# Fitting a nanobody to a ParE-like toxin

A protein surface that mixes hydrocarbon with charge poses a double problem. A binder has to cover the nonpolar side chains while leaving the polar groups beside them with either a partner or access to water. The site considered here, on a ParE-like toxin domain from a bacterial type II toxin-antitoxin system, is such a surface. It consists mostly of helices, with a short strand near the N terminus.

Target sequence: MKIFQMMRFKNYAKKLPRHFQQVVLDAVEDIMANPDAGELKKGDLAGFRVHKFTMGRQLILMAYKVENDSLVLYQAGPHENFYKNLKRYLKEIGG

Starting nanobody: EVQLQASGGGFVQPGGSLRLSCAASGYTNSPLYVGWFRQAPGKEREFVSAISIPVFDLTYYADSVKGRFTISRDNSKNTVYLQMNSLRAEDTATYYCAPIYRKGSRRPGPPYYYWGQGTQVTVSS

In silico complex, binder last:
């Protein structure tokens, strides 16, 4: 399975302290081992899955797609405004 | 299929330097880490260093090489490097690069044929 990272995901990951980067990589490893683990979304977010994990004391969501043999990481962040921010991002990159 | 090819070995005097290269061919799988391993005759293969996928810039080193070896990546060439400085006789080994799919794994995920040929490093007067 190939792995791709969209710019918003990359920018989030780069800003994290090292120990939190390791937590995010563990979550990505879980998705690579079981791509169906994330909740499948509907409506405006059809085709996206969201995986949840704890980082420190926060619940973090990670939005991704599995297309063919590729894992595409779109966004990670806290639950607050996560879906609003994701929908906005998709408009920005879709044009 | 992904194949990792190690190169850049050679003969060097103690205190010398070498730079090893690990080039990937194919893009079917993207490992979370690329690791360097080495095996001396009569010894088990041991971990040397690892680097995470590009966005995270996480690096790891065995205690025996910390401060002497530096792992890096050139994303434009899809190549991982191991800069080996202050080389010692105990660093003499065949060096291999391999994908690592799980944090904390001391073994590569794929079978041994993923290792490729390795590259010989000999540190001798």
């Amino acid at each position: 399975m190939k792995i791709f990272q969209m710019m918003r995901f990359k920018n989030y990951a780069k800003k994290l302290p090292r120990h939190f980067q390791q937590v995010v990589l563990d979550a990505v490893e879980d998705i690579m081992a079981n791509p169906d683990a994330g909740e499948l979304k509907k409506g405006d977010l059809a085709g996206f899955r969201v995986h949840k994990f704890t980082m420190g004391r926060q619940l973090i969501l990670m939005a991704y797609k599995v297309e063919n043999d590729s894992l595409v990481l779109y966004q990670a962040g806290p639950h607050e405004n996560f879906y609003k921010n994701l929908k906005r991002y998709l408009k920005e990159i879709g044009g | 299929e992904v194949q990792l090819q190690a190169s850049g070995g050679g003969f060097v005097q103690p205190g010398g330097s070498l730079r090893l290269s690990c080039a990937a061919s194919g893009y079917t799988n993207s490992p979370l880490y690329v690791g360097w391993f080495r095996q001396a005759p009569g010894k088990e293969r041991e971990f040397v260093s690892a680097i995470s996928i590009p966005v995270f810039d996480l690096t790891y080193y065995a205690d025996s090489v910390k401060g002497r070896f530096t792992i890096s990546r050139d994303n434009s060439k899809n190549t991982v490097y191991l800069q080996m400085n202050s080389l010692r006789a105990e660093d003499t080994a065949t060096y291999y690069c391999a994908p690592i799919y799980r944090k904390g794994s001391r073994r590569p995920g794929p079978p041994y044929y993923y290792w490729g040929q390795g590259t010989q490093v000999t540190v001798s007067s």

All structures here are models, and every gain or loss in binding is predicted from them rather than measured. Residues are numbered sequentially along each chain, not by an antibody numbering scheme.

In the starting model, the binder's CDR1 loop hydrogen-bonds to the backbone of target M1 and I3. CDR2 lies against the helical surface around target Q21 and L25, and CDR3 reaches target E29. Each variant is made from the running best and compared with it, and all edits are to the binder.

## 1. L58T/K103Y

The variant L58T/K103Y gives a large predicted loss. Before the edits, L58 in CDR2 rests against target R18, Q21, Q22 and L25, and K103 in CDR3 makes a backbone hydrogen bond to target E29. Afterward, no reliable pose is found. Threonine is shorter and more polar than leucine, and tyrosine removes a positive charge near an acidic residue, so either edit could be responsible. The starting design remains the running best.

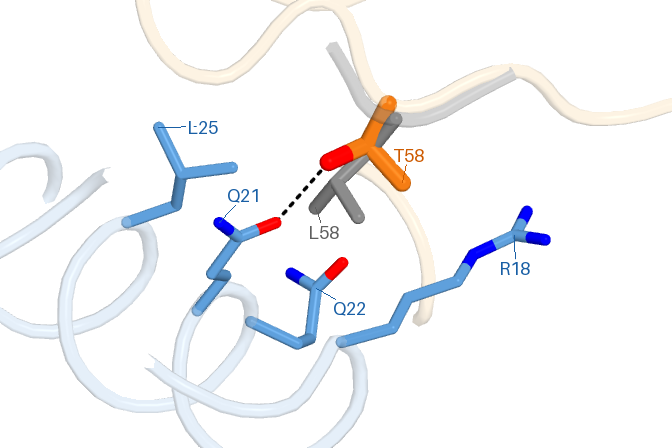
L58T is shown beside target R18, Q21, Q22 and L25, with the old side chain gray, the new one orange and the target's residues blue. Dashes in these pictures mark polar contacts in a single prediction; a bond that most other predictions lack is treated as absent in the text.

## 2. G109S/P110V

With G109S/P110V, computed binding goes up. Neither CDR3 position touches the target consistently, before or after, and binder S30 actually loses its contacts with target M1 and I3. The contacts therefore do not explain the gain. Replacing glycine and proline changes the backbone shapes open to a loop, so an indirect effect is possible. Both edits are carried forward.

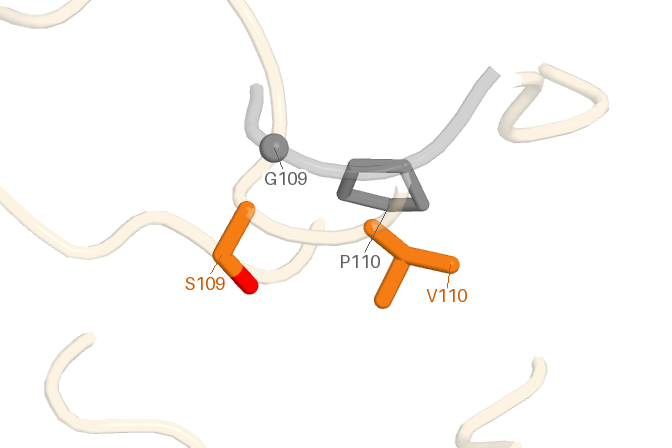
G109S/P110V is shown with the old binder laid onto the new pose and no target residue near enough to draw.

## 3. L32P/I53V

Introducing L32P/I53V sends computed binding sharply down. L32 in CDR1 had covered target L25, V28, E29 and M32, while I53 in CDR2 lay against target Q5. The variant cannot be placed on the target with confidence. Proline shortens the reach of position 32 and constrains its backbone, which plausibly spoils the fit to this mostly nonpolar patch, though the smaller valine may also contribute. Neither edit is kept.

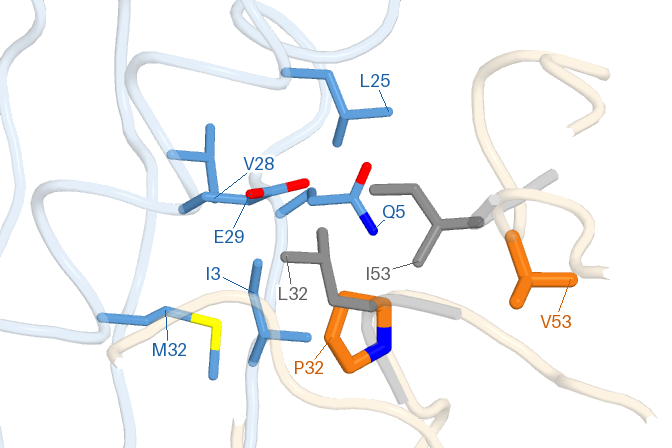
L32P/I53V is laid onto the earlier design's pose, near target I3, Q5, L25, V28, E29 and M32.

## 4. F56G/K103R

F56G/K103R produces a predicted loss. The ring of F56 in CDR2 spans target F9, A13, Q21, V24 and L25, whereas glycine only grazes Q21. Arginine keeps the charge at position 103, yet the lysine's salt bridges to target D26 and E29 give way to a backbone hydrogen bond with E29. Binder V55 also leaves target K10. Binder S30 regains its bonds to the target's N-terminal backbone, apparently too little to offset the lost packing and ion pairs. The running best stands.

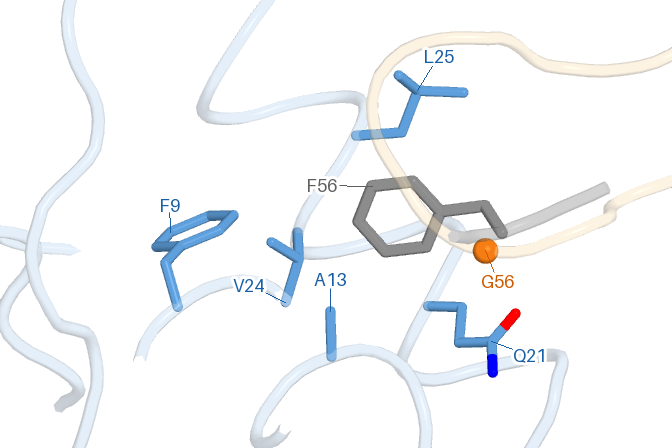
F56G is shown with target F9, A13, Q21, V24 and L25.

## 5. I100L

The single edit I100L brings a predicted gain. Neither isoleucine nor leucine at this CDR3 position has a lasting contact with the target, but nearby binder K103 gains a backbone hydrogen bond to target E29. The two side chains are isomers that differ in where they branch, so leucine may let the loop settle a little differently. Whatever the mechanism, the gain belongs to this edit, and it joins the running best.

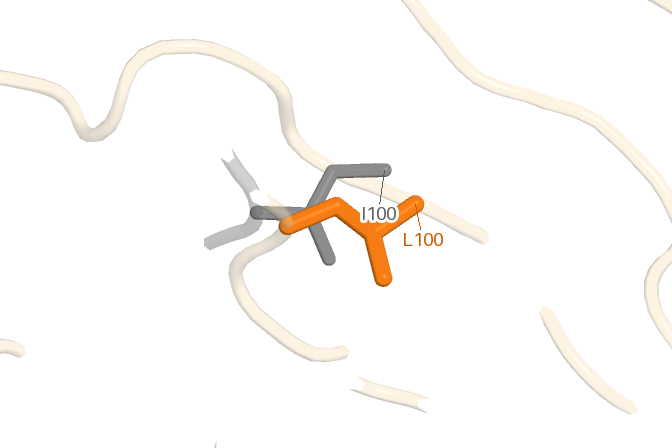
I100L is shown with no target residue close enough to draw.

## 6. S52K/Y101Q

For S52K/Y101Q, the predicted loss is large. S52 in CDR2 had just brushed target L25, and Y101 in CDR3 had leaned on target M32. The model finds no convincing arrangement for the new complex. A long, charged lysine may be hard to accommodate beside a leucine, and glutamine lacks the aromatic face that suits methionine. The two effects cannot be separated, and both edits are dropped.

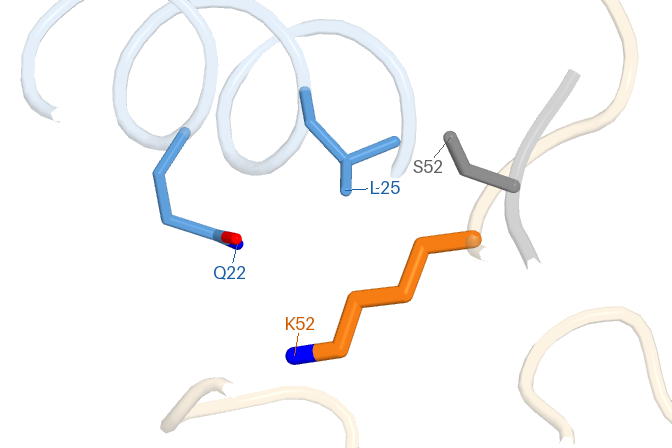
S52K is shown near target Q22 and L25.

## 7. L32D/V55I

L32D/V55I lowers computed binding steeply. Leucine had packed against target L25, V28 and E29, but aspartate makes only glancing contact with target M1, K2 and M32. The whole pose shifts: position 55 in CDR2 moves from target K10 to I3, Q5 and V28, and binder Y101 loses target M32. A carboxylate is costly to bury against hydrocarbon and would be repelled by E29, which makes L32D the likelier cause. The variant is set aside.

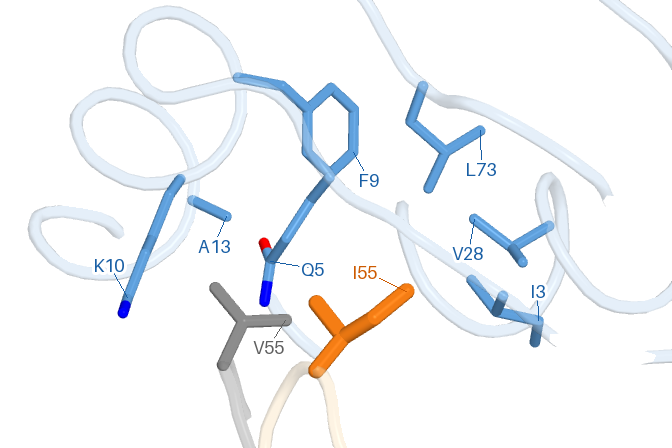
V55I is shown among target I3, Q5, F9, K10, A13, V28 and L73.

## 8. L32R/R102E

The pair L32R/R102E gives a large drop in computed binding. In the running best, L32 sits on target L25, V28 and E29, and R102 in CDR3 also lies against E29. No dependable pose survives the edits. Arginine brings a bulky charged group to a largely nonpolar patch, while glutamate at position 102 would face a charge of its own sign. Either could disrupt the interface, and neither is retained.

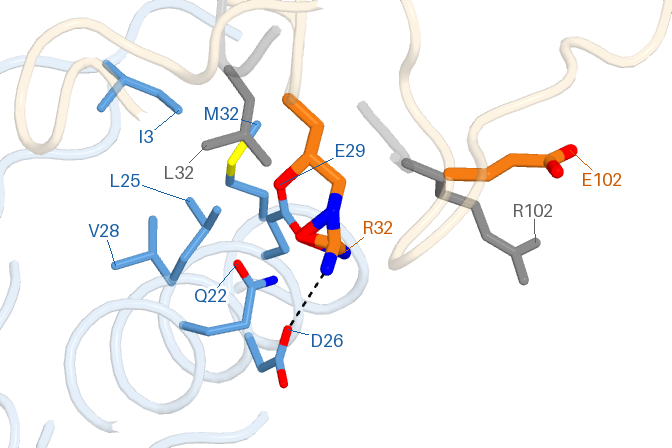
L32R/R102E is shown with target I3, Q22, L25, D26, V28, E29 and M32.

## 9. V34M/R106Y

V34M/R106Y raises computed binding. Position 34 in CDR1 and position 106 in CDR3 have no steady contact with the target in either design. Elsewhere, binder Y27 gains a backbone hydrogen bond to target K2 and binder T28 pairs its backbone with that of target M1, while binder Y101 comes away from target M32. The edits may help by adjusting how CDR1 meets the target's N terminus, but neither can be credited alone. Both are carried forward.

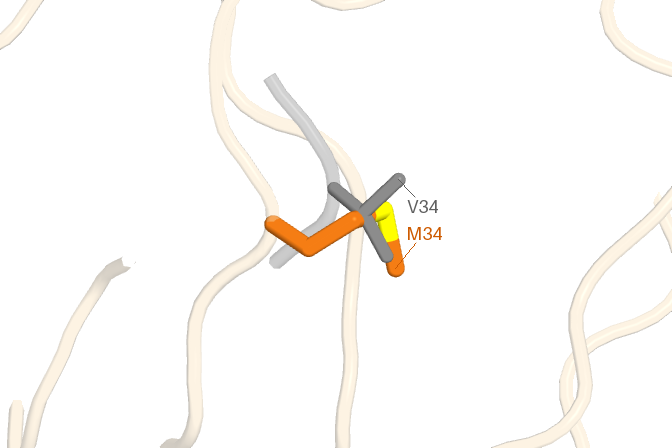
V34M is shown with no target residue within drawing range.

## 10. I53L/D57E

With I53L/D57E, computed binding falls a long way. Position 53 remains marginal, trading a light touch on target Q5 for light touches on I3 and L25. D57 in CDR2 had made backbone hydrogen bonds to target R18 and Q21, whereas glutamate hardly reaches R18. Bonds from binder Y27, S30 and Y33 also disappear. Since the charge is preserved, the shorter aspartate may matter for the local backbone shape, although I53L could share the blame. The running best is unchanged.

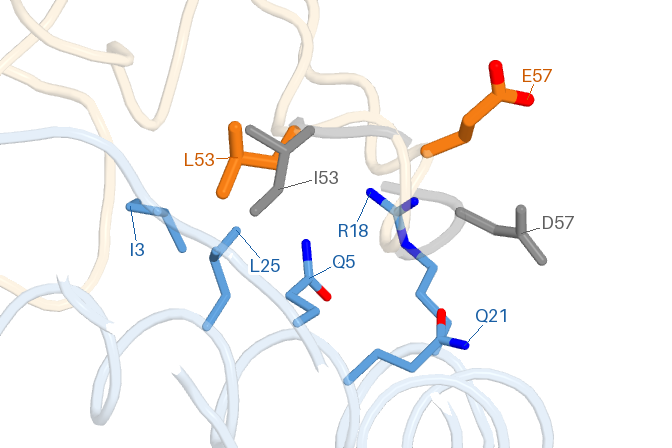
I53L/D57E is shown with target I3, Q5, R18, Q21 and L25.

## 11. L32V/Y101N

A test of L32V/Y101N returns a large predicted loss. L32 now reaches target I3, L25, V28 and E29, and the shorter valine retains only L25. Position 101 skims target E29 as either tyrosine or asparagine. Binder I53 gains packing on target L25, but binder Y27 and Y33 lose their hydrogen bonds to target K2 and Q22. Nonpolar character alone may be insufficient at position 32, though the loss of Y101 clouds that reading. The edits are discarded.

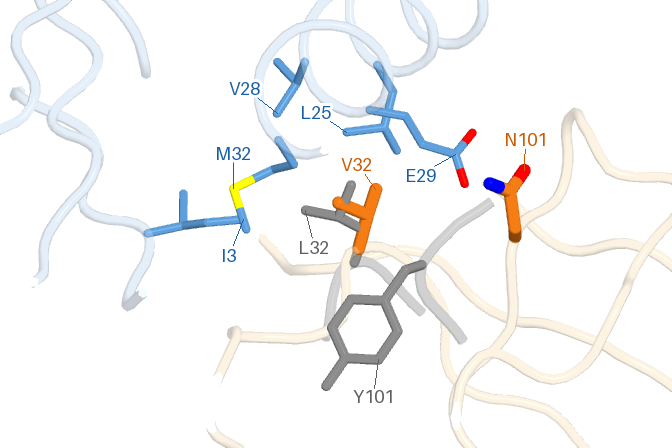
L32V/Y101N is shown beside target I3, L25, V28, E29 and M32.

## 12. Y33F/F56P

Y33F/F56P brings a steep predicted loss. At position 33 in CDR1, phenylalanine preserves the packing on target L25 and E29 but lacks tyrosine's hydroxyl, and the hydrogen bonds to target Q22 and E29 vanish. Proline at position 56 keeps only target Q21 from the broad patch that the ring had covered. Neighboring binder D57 also loses its backbone bonds, perhaps because proline reshapes the loop. Both edits remove interactions, and both are left behind.

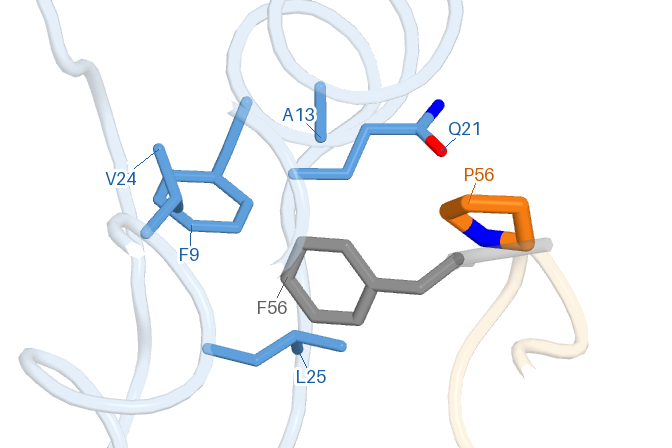
F56P is shown against target F9, A13, Q21, V24 and L25.

## 13. F56L/L58E

After F56L/L58E, computed binding is far lower. Together, F56 and L58 had covered the target surface from F9 and A13 across to R18, Q22 and L25. Without them, the pose becomes uncertain. Leucine offers less surface than phenylalanine. Glutamate might in principle pair with target R18, but it would also put a charge beside L25, where hydrocarbon probably fits better. The running best stays as it is.

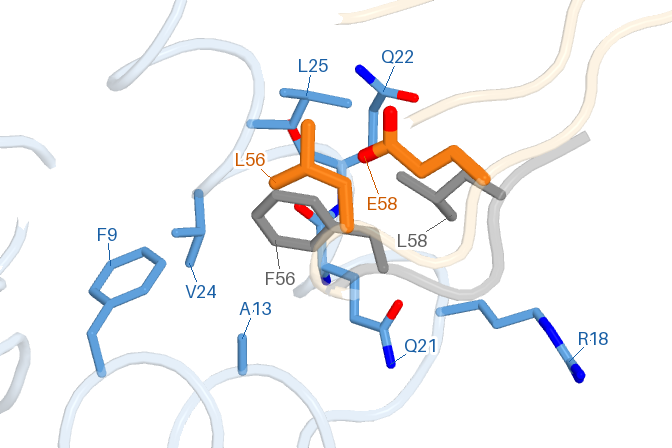
F56L/L58E is laid onto the earlier design's pose, with target F9, A13, R18, Q21, Q22, V24 and L25.

## 14. D57Q/R102G

D57Q/R102G takes computed binding down. Glutamine loses the backbone hydrogen bonds that D57 made to target R18 and Q21, although binder T59 picks up one to R18. Glycine at position 102 forms a backbone bond to target E29 but cannot replace arginine's packing or its salt bridges to target E29 and D30. The new bonds seem to compensate only in part, and the variant is not adopted.

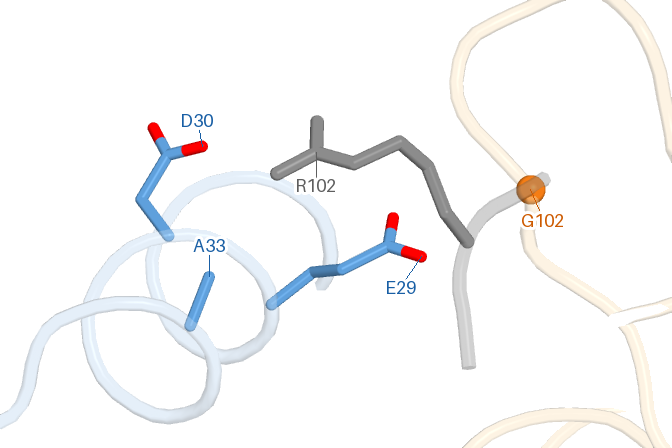
R102G is shown near target E29, D30 and A33.

## 15. S105R

On its own, S105R causes a predicted loss. This CDR3 position makes no persistent contact with the target as serine or as arginine. Binder Y27 loses its backbone bond to target K2, but the contacts do not show why. Adding positive charge to this loop is evidently not enough in itself, even with acidic target residues in the site. Serine is retained.

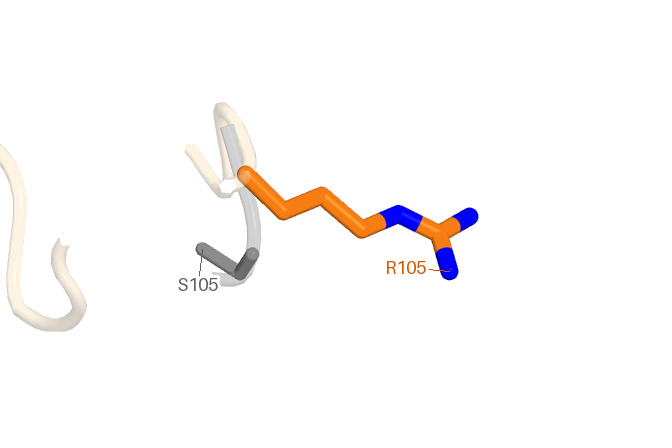
S105R is shown with no target residue near enough to include.

## 16. D57G/R107P

The variant D57G/R107P shows a large predicted loss. Position 57 again loses its bonds to target R18 and Q21, while position 107 in CDR3 has no steady contact either way. Binder K103 gains salt bridges to target D26 and E29, and binder Y101 regains target M32, but binder Y27, T28 and N29 lose their hydrogen bonds to target M1 and K2. Glycine may loosen one loop and proline distort the other, at a cost that the new contacts do not repay. Neither edit goes forward.

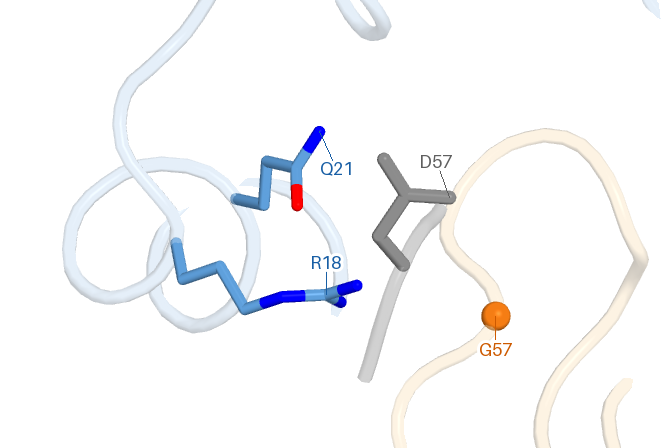
D57G is shown with target R18 and Q21.

## 17. L32I/Y101D

Under L32I/Y101D, computed binding drops markedly. Isoleucine keeps target I3 and E29 and adds M32, but it gives up L25 and V28, suggesting that side-chain shape matters as well as size. Aspartate at position 101 puts a negative charge close to target E29, which tyrosine had merely brushed. Binder Y33 also loses its bond to target Q22. Poorer packing and repulsion may both contribute, and the running best is kept.

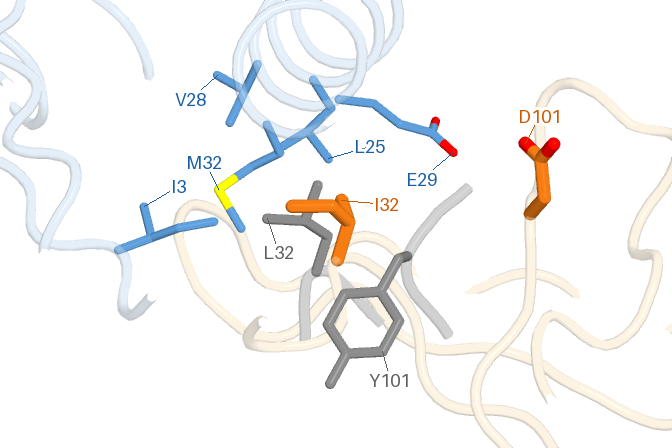
L32I/Y101D is shown among target I3, L25, V28, E29 and M32.

## 18. N29F/L58N

N29F/L58N results in a large predicted loss. N29 in CDR1 had hydrogen-bonded to the backbone of target M1, which a phenyl ring cannot do, and the neighboring backbone bonds of binder Y27, T28 and S30 go too. Asparagine at position 58 keeps target L25 but loses R18, Q21 and Q22. New packing by binder S52 and I53 apparently cannot make up for damage at both ends of the interface. The edits are not kept.

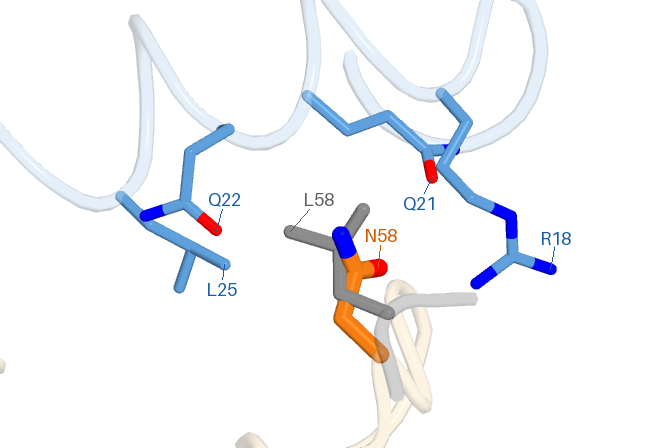
L58N is shown beside target R18, Q21, Q22 and L25.

## The resulting design

The best design is variant 9, which carries V34M/I100L/R106Y/G109S/P110V. Its computed binding is far above that of the starting design, and its interface is modeled with confidence.

Final sequence: EVQLQASGGGFVQPGGSLRLSCAASGYTNSPLYMGWFRQAPGKEREFVSAISIPVFDLTYYADSVKGRFTISRDNSKNTVYLQMNSLRAEDTATYYCAPLYRKGSYRPSVPYYYWGQGTQVTVSS

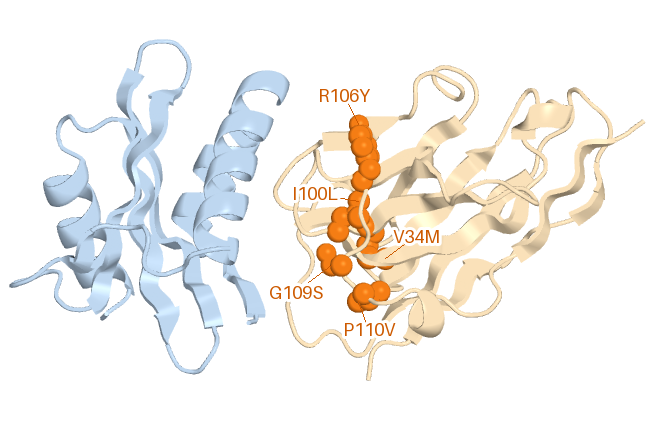
The whole final complex is shown with the target pale blue, the binder pale orange and the side chains that differ from the start as orange spheres.

## What the predictions favor

The predictions favor a nonpolar center built around target L25. In the binder, this means leucine at position 32 to reach target I3 and V28, an aromatic ring at 56 to cover target F9, A13 and V24, and leucine at 58 to lie along target R18, Q21 and Q22. Every variant that changes one of these has lower computed binding. Each also carries a second edit, so the case rests on the repeated pattern.

Around that center, the models favor well-placed polar groups. Binder residues 27 to 30, including asparagine at 29, hydrogen-bond to the target's N terminus. Tyrosines at 33 and 60 bond to target Q22, and aspartate at 57 appears to support backbone bonds to target R18 and Q21. R102 and K103 face the target's acidic patch around E29 and D30, and no variant that replaces Y101 does well.

The changes to avoid are charged, shortened or differently branched side chains in the nonpolar center, prolines in the contacting parts of CDR1 and CDR2, and negative charge near target E29. All the predicted gains come from positions without steady target contact. Such positions are worth exploring while the contact residues stay intact, although S105R shows that they can lower computed binding too.